# Side-chain replacements in an antibody Fv against ribosomal protein uL18

The target was the bacterial large ribosomal subunit protein uL18.

Target sequence: MAKESRNDRRVKRHERVRKNLSGTPEKPRLCVFRSNKNISCQIIDDVNMVTLASASSLDKDLKAEIGYGGNKEAAKKVGEAIAKRALAKGIEVVTFDRGGFLYHGRVKELADGAREGGLKF

Starting Fv, with heavy chain (HC) and light chain (LC) each numbered sequentially: VH: QVELVQSGAEVKKPGESLKISCKGSGYTFDIKVIGWVRQAPGKGLEWMGIINLDSGDTRYSPSFQGQVTISADKSISTAYLQWSSLKASDTAMYYCATLVIGYPGFYYWGQGTLVTVSS VL: DIALTQPASVSGSPGQSITISCTGTSSGIGLDLPFSWYQQHPGKAPKLMIYDDNKRPSGVSNRFSGSKSGNTASLTISGLQAEDEADYYCSSFDVKKSIWVFGGGTKLTVL

Predicted structure:
């Protein structure tokens, strides 16, 4: 029998990983974006192509409380905010998408804030 | 430029099956979702459901769950709407429409497929 | 159940401005989810006029504008013209039911 190539196996792993990160209405995707000065996130239903909720260190109501958006304290506040906004819409369980960033620092603090705020992932 | 082309009008009797199509052309990488919309004669637009072409996932309006089947063939950029047993109340115009990246809303619409079901 | 309520009809004279309202009546509508508006002439497919509450697709006249306050979206047509006579539908996403919905439609008559 012809053997599956090393490249074929690598492609299948990448496709499987992408499928596992897809958001559904029942378990939407909490995706993080990080810049040097700010952090933000979205909760996305990938099936319907709709952003269900979002939070950013630049949001007016968060900016007054946070100040500088490039630190761990800001990330935790953004995480708490996305959880509050999601729960107000009946969203309790999400799939976490670290957005290609490592799970530490500000990304981890956002995730911790979201969990403390009541999101499950 | 995106174009959605639907299959031609159908005249059917109650109890017959039917599968109508919606083919996208002219552009493909922004189309991820094709939706179906019903408009009964003289009535408004009703969302029936969608299919995500990348994942194959479908979602139906509760009013249409179990009444129709939405499917797709991604290799030819085509979505389908199918009845196993038509009723006279299925007489309507059926549109396909798509969600496009960056435009939350149904941006491109097919020309419609008129389905007439009568004894 | 109607999740989005529109007036059945509105009318105006050429050159006037009119506003069509669209109010979310279910708990899953208007939770900061975007509204869109569609124009449909008789025998034609709907055409997207407004997306994301207040944005116009390329090729749509700036006489059409959209806004949203709370769970009510509004389509305003200024400088009414005879060609504006059509049916108008709003649409949004019901986040609790995870479905797209349309309003019942509004017939605009230009007198």
């Amino acid at each position: 029998m012809a053997k599956e190539s090393r490249n074929d196996r690598r492609v299948k792993r990448h496709e499987r990983v992408r499928k596992n990160l897809s958001g559904t209405p029942e378990k939407p995707r909490l995706c993080v974006f990080r810049s040097n000065k700010n952090i933000s996130c979205q909760i996305i239903d990938d099936v319907n192509m709709v952003t269900l909720a979002s939070a950013s260190s630049l949001d007016k109501d968060l900016k007054a409380e946070i100040g500088y958006g490039g630190n761990k304290e800001a990330a935790k506040k953004v995480g708490e905010a996305i959880a509050k906004r999601a729960l107000a819409k009946g969203i309790e369980v999400v799939t976490f998408d670290r957005g290609g960033f490592l799970y530490h620092g500000r990304v981890k603090e956002l995730a911790d804030g979201a969990r403390e705020g009541g999101l499950k992932f | 430029q995106v174009e959605l082309v639907q299959s031609g009008a159908e005249v059917k009797k109650p109890g017959e099956s039917l599968k109508i199509s919606c083919k996208g052309s002219g552009y493909t990488f922004d189309i991820k979702v094709i939706g179906w919309v019903r408009q009964a004669p003289g009535k408004g637009l009703e969302w029936m459901g969608i299919i995500n072409l990348d994942s194959g996932d479908t979602r139906y309006s509760p009013s249409f769950q179990g009444q129709v089947t939405i499917s797709a063939d991604k290799s030819i950029s085509t979505a389908y709407l199918q009845w196993s047993s038509l009723k006279a109340s299925d007489t309507a115009m059926y549109y396909c429409a798509t969600l496009v990246i960056g435009y939350p809303g149904f941006y491109y619409w097919g020309q419609g497929t008129l389905v007439t079901v009568s004894s | 159940d109607i999740a989005l309520t529109q007036p059945a009809s509105v009318s105006g004279s050429p050159g006037q401005s009119i506003t069509i309202s669209c109010t979310g009546t279910s708990s899953g509508i208007g939770l900061d989810l975007p509204f869109s508006w569609y124009q449909q002439h008789p025998g034609k497919a709907p055409k997207l006029m407004i997306y994301d509450d207040n944005k116009r697709p390329s090729g749509v006249s700036n006489r059409f504008s959209g806004s949203k306050s709370g769970n009510t979206a509004s389509l305003t047509i200024s400088g009414l013209q005879a060609e504006d006579e059509a049916d108008y539908y709003c649409s949004s996403f019901d986040v609790k039911k995870s479905i797209w919905v349309f309003g019942g439609g509004t017939k605009l008559t230009v007198l």

All structures and effects on binding were computed, not measured.

## Mutant 1

With HC isoleucine 101 changed to arginine and LC leucine 33 to aspartate, predicted binding was weaker than in the parent, the starting Fv. HC Ile101 had rested against the target's Met49, and LC Leu33 against its Leu52. The mutant could not be placed reliably on the target. Both replacements put a charge where a hydrophobic side chain had met a hydrophobic partner, which was probably unfavorable.

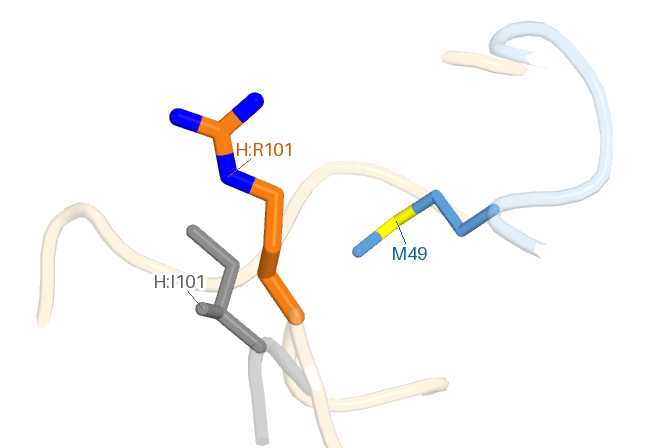
HC isoleucine 101 to arginine near target Met49, overlaid on the parent's pose, with the old side chain gray, the new one orange and the target blue. The close-ups each come from a single predicted structure, whose polar contacts are dashed; the discussion ignores those that don't recur across predictions.

## Mutant 2

Changing LC valine 95 to glutamine and LC serine 98 to asparagine gave looser predicted binding. In the parent, these CDR-L3 residues lay against the target's Leu52 and Pro25, respectively. Larger, polar amides may have suited those nonpolar partners poorly, although the mutant's own contacts were uncertain.

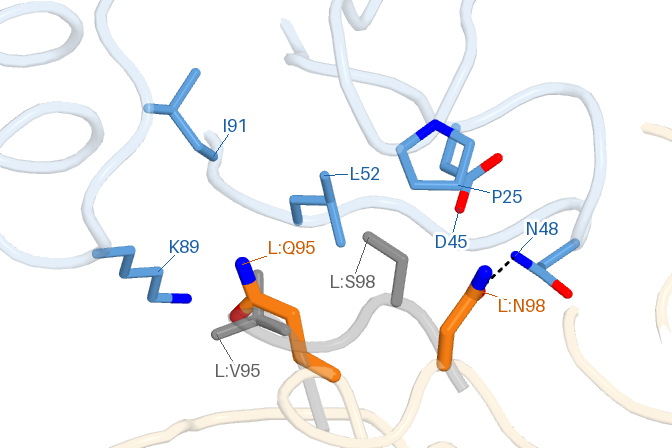
LC valine 95 to glutamine and serine 98 to asparagine, with target Pro25, Asn48 and Leu52.

## Mutant 3

When HC arginine 59 to glutamate and LC leucine 33 to valine were modelled together, the mutant came out far behind the parent. HC Arg59 had leaned on the target's Pro25 and formed a salt bridge with its Glu26. No dependable pose emerged, but glutamate would be expected to turn that attraction into repulsion. The shorter valine may also have lost reach toward target Leu52.

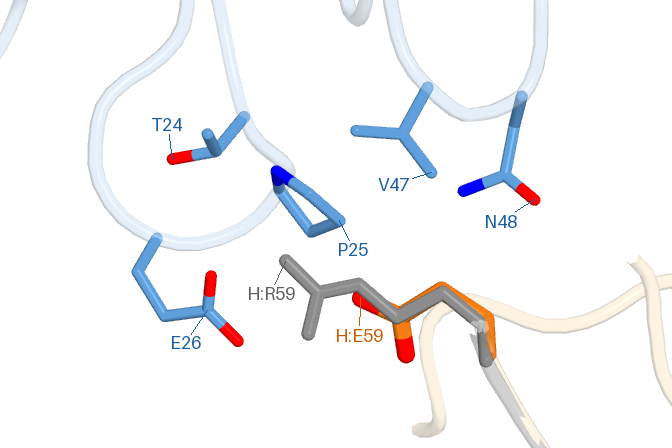
HC arginine 59 to glutamate, overlaid on the parent's pose near target Pro25 and Glu26.

## Mutant 4

LC aspartate 32 to asparagine, with LC leucine 33 to phenylalanine, left the Fv a weaker predicted binder. LC Asp32 had only grazed the target's Lys89, while LC Leu33 met its Leu52. The amide removed a negative charge near the lysine, and the ring added rigid bulk. Either could have hurt, and the modelled complex was too uncertain to tell.

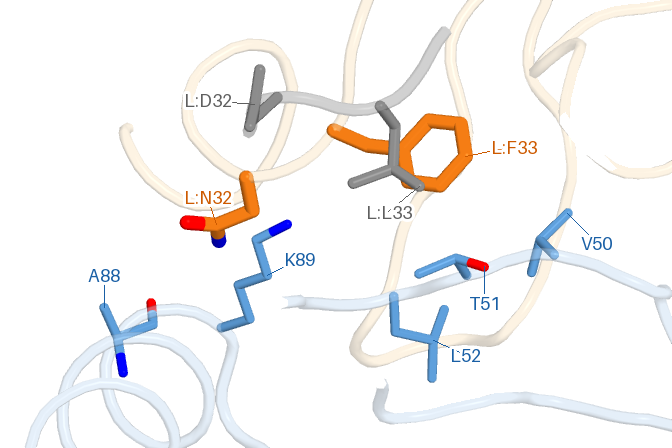
LC aspartate 32 to asparagine and leucine 33 to phenylalanine, with target Leu52, Ala88 and Lys89.

## Mutant 5

HC valine 33 to isoleucine plus LC phenylalanine 93 to serine was predicted to reduce affinity sharply relative to the parent. HC Val33 had touched target Met49, and the ring of LC Phe93 had spanned target Asn48, Val50 and Leu52. Serine is too small to cover that surface, a plausible reason why the mutant found no clear binding position. Crowding by the larger isoleucine could not be excluded.

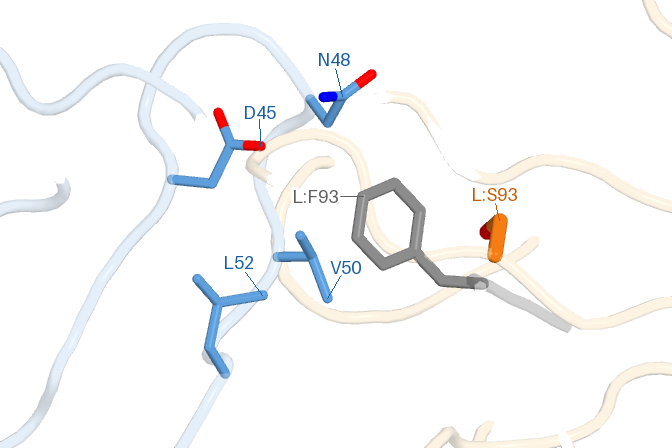
LC phenylalanine 93 to serine, overlaid on the parent's pose near target Asn48, Val50 and Leu52.

## Mutant 6

The Fv carrying HC isoleucine 50 to tyrosine and LC leucine 33 to lysine was a much weaker predicted hit than the parent. The original aliphatic side chains had sat against the target's Val47 and Leu52, respectively. The new contacts could not be established, but tyrosine may have been too bulky, and lysine's charge was a poor chemical match for leucine.

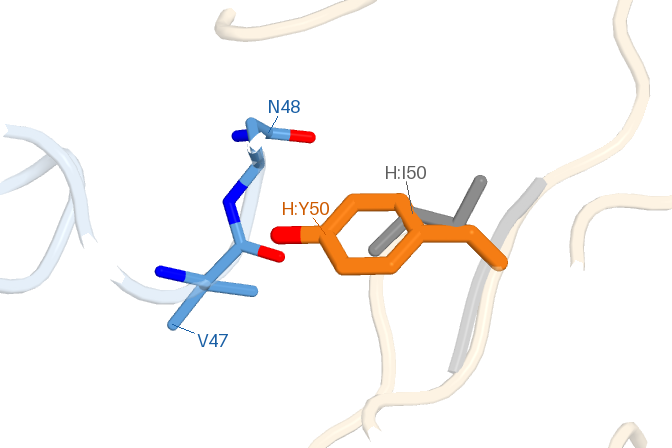
HC isoleucine 50 to tyrosine, overlaid on the parent's pose near target Val47 and Asn48.

## Mutant 7

In the mutant combining HC isoleucine 101 to leucine with LC tryptophan 100 to phenylalanine, computed binding was far weaker than in the parent. HC Ile101 had contacted target Met49, whereas LC Trp100 only brushed target Asn48 and Val50. The mutant had no trustworthy pose, and the old contacts did not explain so large a loss from two conservative replacements.

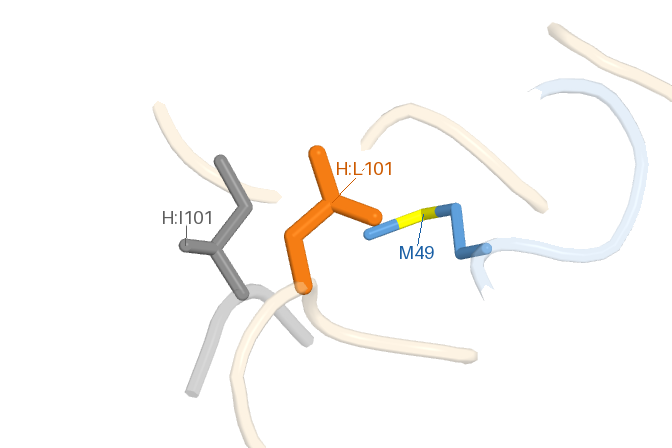
HC isoleucine 101 to leucine, overlaid on the parent's pose near target Met49.

## Mutant 8

Introducing HC valine 33 to alanine and LC leucine 33 to aspartate loosened predicted binding. Alanine offered less surface to the target's Met49, and aspartate put a charge in place of a hydrophobic partner of its Leu52. With the mutant's placement unresolved, poorer nonpolar packing was a reasonable guess at the cause.

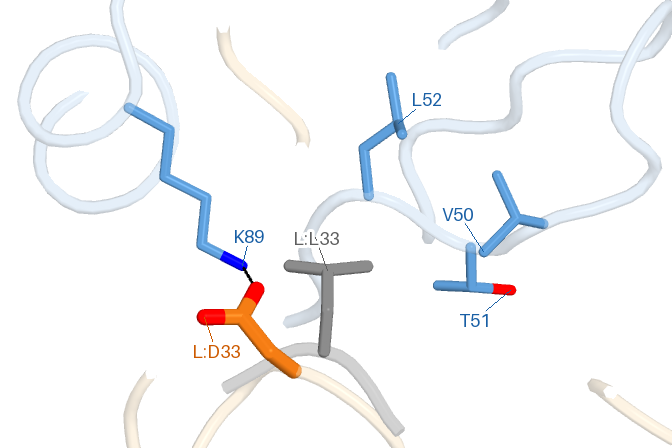
LC leucine 33 to aspartate, with target Val50, Thr51, Leu52 and Lys89.

## Mutant 9

Modelled together, HC arginine 59 to glutamate and LC tryptophan 100 to glutamine came out far behind the parent. The first removed the positive partner of target Glu26, and the second took a large ring from beside target Asn48 and Val50. No convincing complex resulted. Every mutant altering either position fared much worse, suggesting that both mattered, although neither was changed alone.

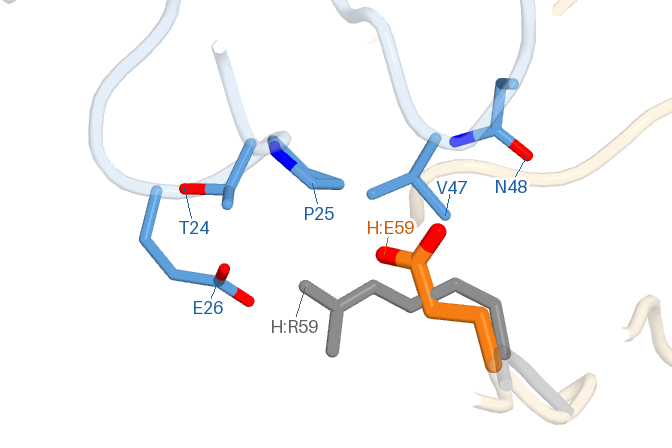
HC arginine 59 to glutamate, overlaid on the parent's pose near target Pro25, Glu26 and Val47.

## Mutant 10

HC leucine 99 to asparagine, with LC valine 95 to isoleucine, made the Fv a far stronger predicted binder. HC Leu99 had contacted the target's Asn48 and Met49, and asparagine kept only the Met49 contact. LC Ile95, one carbon larger than valine, stayed against target Leu52 and also reached target Lys89. Nearby, LC Ser98 gained a backbone hydrogen bond to target Asn48.

Isoleucine may have filled the space better while staying nonpolar, unlike the glutamine of mutant 2, but the gain could not be assigned to one replacement. Both were carried forward in the new parent.

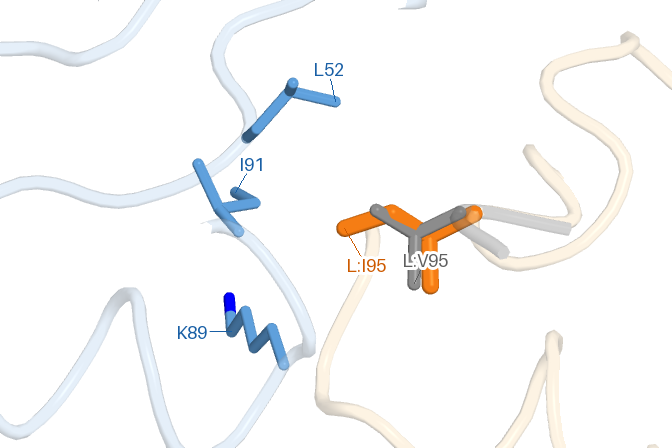
LC valine 95 to isoleucine, with target Leu52, Lys89 and Ile91.

## Mutant 11

HC glycine 102 to tyrosine plus HC tyrosine 103 to glutamine was predicted to enhance affinity over the parent. Neither CDR-H3 position had made a lasting contact before. HC Tyr102 now nestled against the target's Ile44 and Met49 and formed backbone-to-backbone hydrogen bonds with its Met49 and Thr51, while HC Gln103 only skimmed target Met49 and Val50. Pairing with the target's strand while covering hydrophobic side chains plausibly helped.

Elsewhere, HC Val33 gained contact with target Asn48, LC Leu31 reached target Gly90, and LC Asp32 formed a main-chain hydrogen bond with target Ala88. In exchange, HC Asn99 lost its packing against target Met49, and hydrogen bonds from LC Leu31 to target Lys89 and from LC Trp100 to the backbone of target Asn48 disappeared. This mutant became the parent.

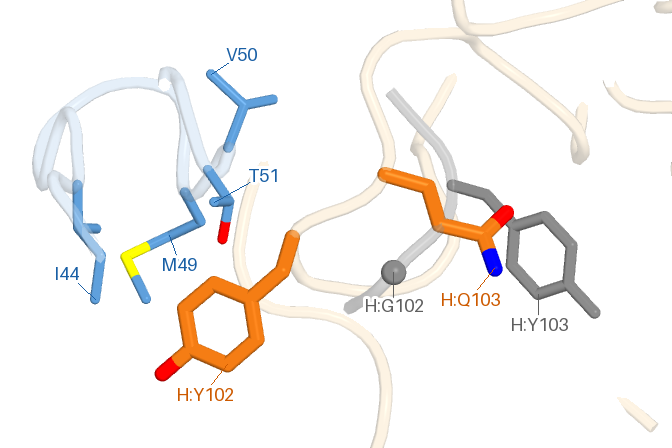
HC glycine 102 to tyrosine and tyrosine 103 to glutamine near target Ile44, Met49, Val50 and Thr51, with the old binder overlaid on the new pose.

## Mutant 12

The Fv with LC glycine 28 to asparagine and LC aspartate 32 to phenylalanine was a much weaker predicted hit than the parent. LC Asp32 had held the target's Ala88 and Lys89, at the end of a helix, through backbone hydrogen bonds and a salt bridge to the lysine. Phenylalanine made no stable contact, nor did LC position 28 before or after.

LC Leu31 also lost target Gly90, and LC Ser98 lost its hydrogen bond to target Asp45. New contacts of HC Lys32 with target Met49 and LC Trp100 with target Val50 apparently could not compensate.

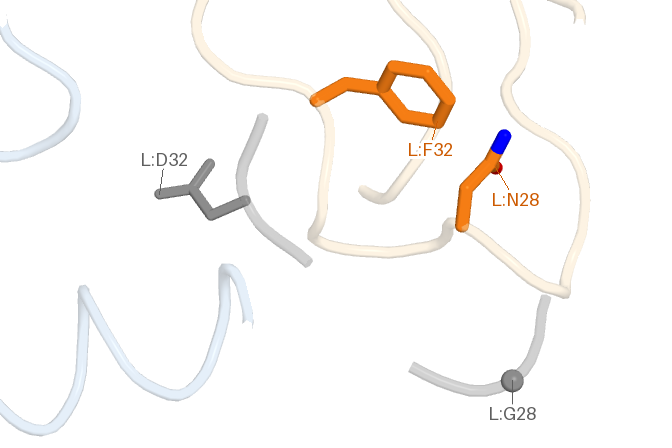
LC glycine 28 to asparagine and aspartate 32 to phenylalanine, with the old binder overlaid on the new pose and no target residue near enough to draw.

## Mutant 13

With LC aspartate 32 changed to phenylalanine and LC proline 34 to tyrosine, predicted binding was about as strong as in the parent. The aspartate's contacts vanished again. However, where proline had made no lasting contact, LC Tyr34 lay against the target's Val50 and Thr51 and hydrogen-bonded to the latter's backbone, perhaps offsetting the loss.

LC Leu33 and Trp100 gained packing against target Leu52 and Val50, respectively. Meanwhile, HC Val33 lost target Asn48, and HC Asn99 and Ile101 lost their interactions with target Met49. The parent was retained.

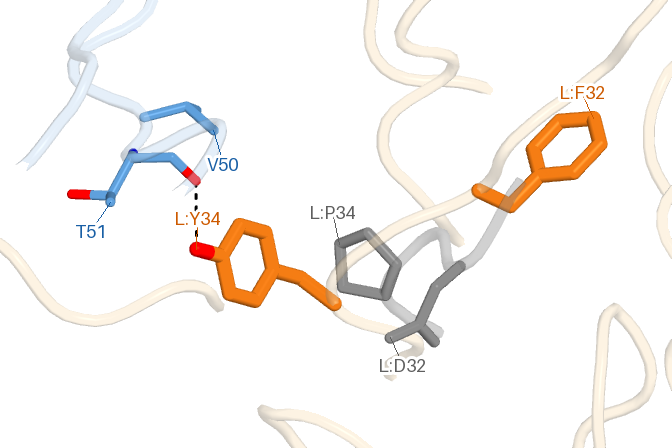
LC aspartate 32 to phenylalanine and proline 34 to tyrosine near target Val50 and Thr51, with the old binder overlaid on the new pose.

## Mutant 14

Introducing HC valine 33 to alanine and LC leucine 33 to aspartate into the current parent gave looser predicted binding. HC Ala33 kept target Met49 but no longer reached target Asn48, and LC Asp33 lacked even leucine's faint contact with target Lys89.

LC Leu31 lost target Lys89 and Gly90, and LC Asp32 lost its main-chain bond to target Ala88, suggesting that CDR-L1 had been disturbed. Added packing of HC Lys32 against target Met49 and LC Asp32 against target Lys89 seemed insufficient to make up for this.

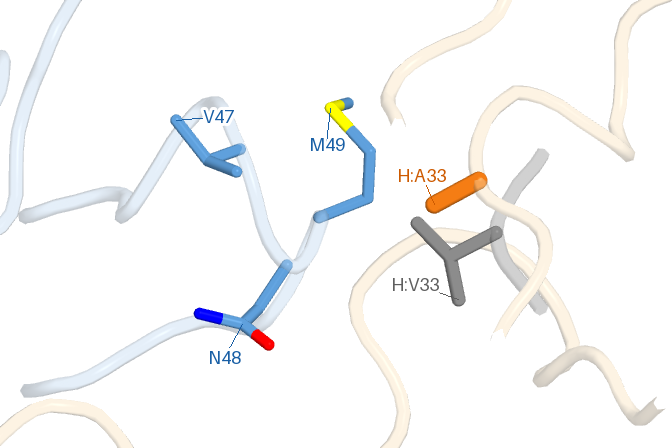
HC valine 33 to alanine, with target Val47, Asn48 and Met49.

## The final design and what the predictions favored

The best design was mutant 11, predicted to bind far better than the starting Fv and modelled with a confident interface. It carried HC leucine 99 to asparagine, HC glycine 102 to tyrosine, HC tyrosine 103 to glutamine and LC valine 95 to isoleucine.

Final sequence: VH: QVELVQSGAEVKKPGESLKISCKGSGYTFDIKVIGWVRQAPGKGLEWMGIINLDSGDTRYSPSFQGQVTISADKSISTAYLQWSSLKASDTAMYYCATNVIYQPGFYYWGQGTLVTVSS VL: DIALTQPASVSGSPGQSITISCTGTSSGIGLDLPFSWYQQHPGKAPKLMIYDDNKRPSGVSNRFSGSKSGNTASLTISGLQAEDEADYYCSSFDIKKSIWVFGGGTKLTVL

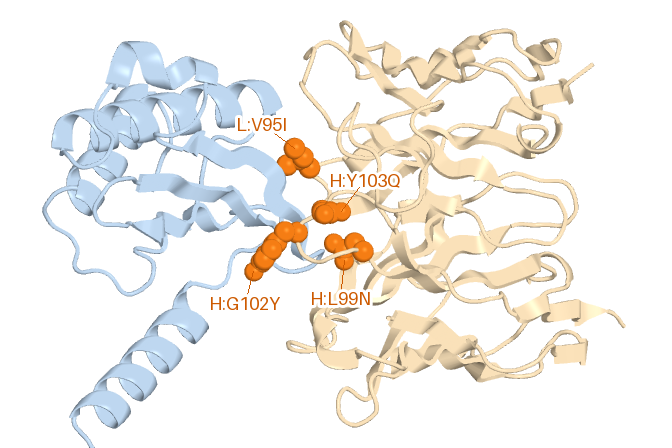
The final complex, with the target pale blue, the binder pale orange and the replaced side chains as orange spheres.

The predictions favored nonpolar cover for the target's stretch from Ile44 to Leu52. HC Val33, Ile101 and the aromatic Tyr102 gathered around target Met49, while the LC Phe93 ring and aliphatic LC Ile95 covered target Leu52. Hydrogen bonds complemented this packing: HC Asn52, Asn99 and Tyr102 engaged the target's backbone, and LC Ser98 and Trp100 engaged its Asn48.

They also favored complementary charges on either side, with HC Arg59 facing target Glu26 and LC Asp32 facing target Lys89. Losing that aspartate was tolerated only alongside tyrosine at LC position 34.

Because replacements came in pairs, the warnings applied less firmly to any single residue. The predictions argued against reversing the charge at HC 59, placing charges at HC 101 or LC 33, shrinking the aromatic residues at LC 93 or LC 100, adding bulk at HC 50, and introducing amides at LC 95 and LC 98.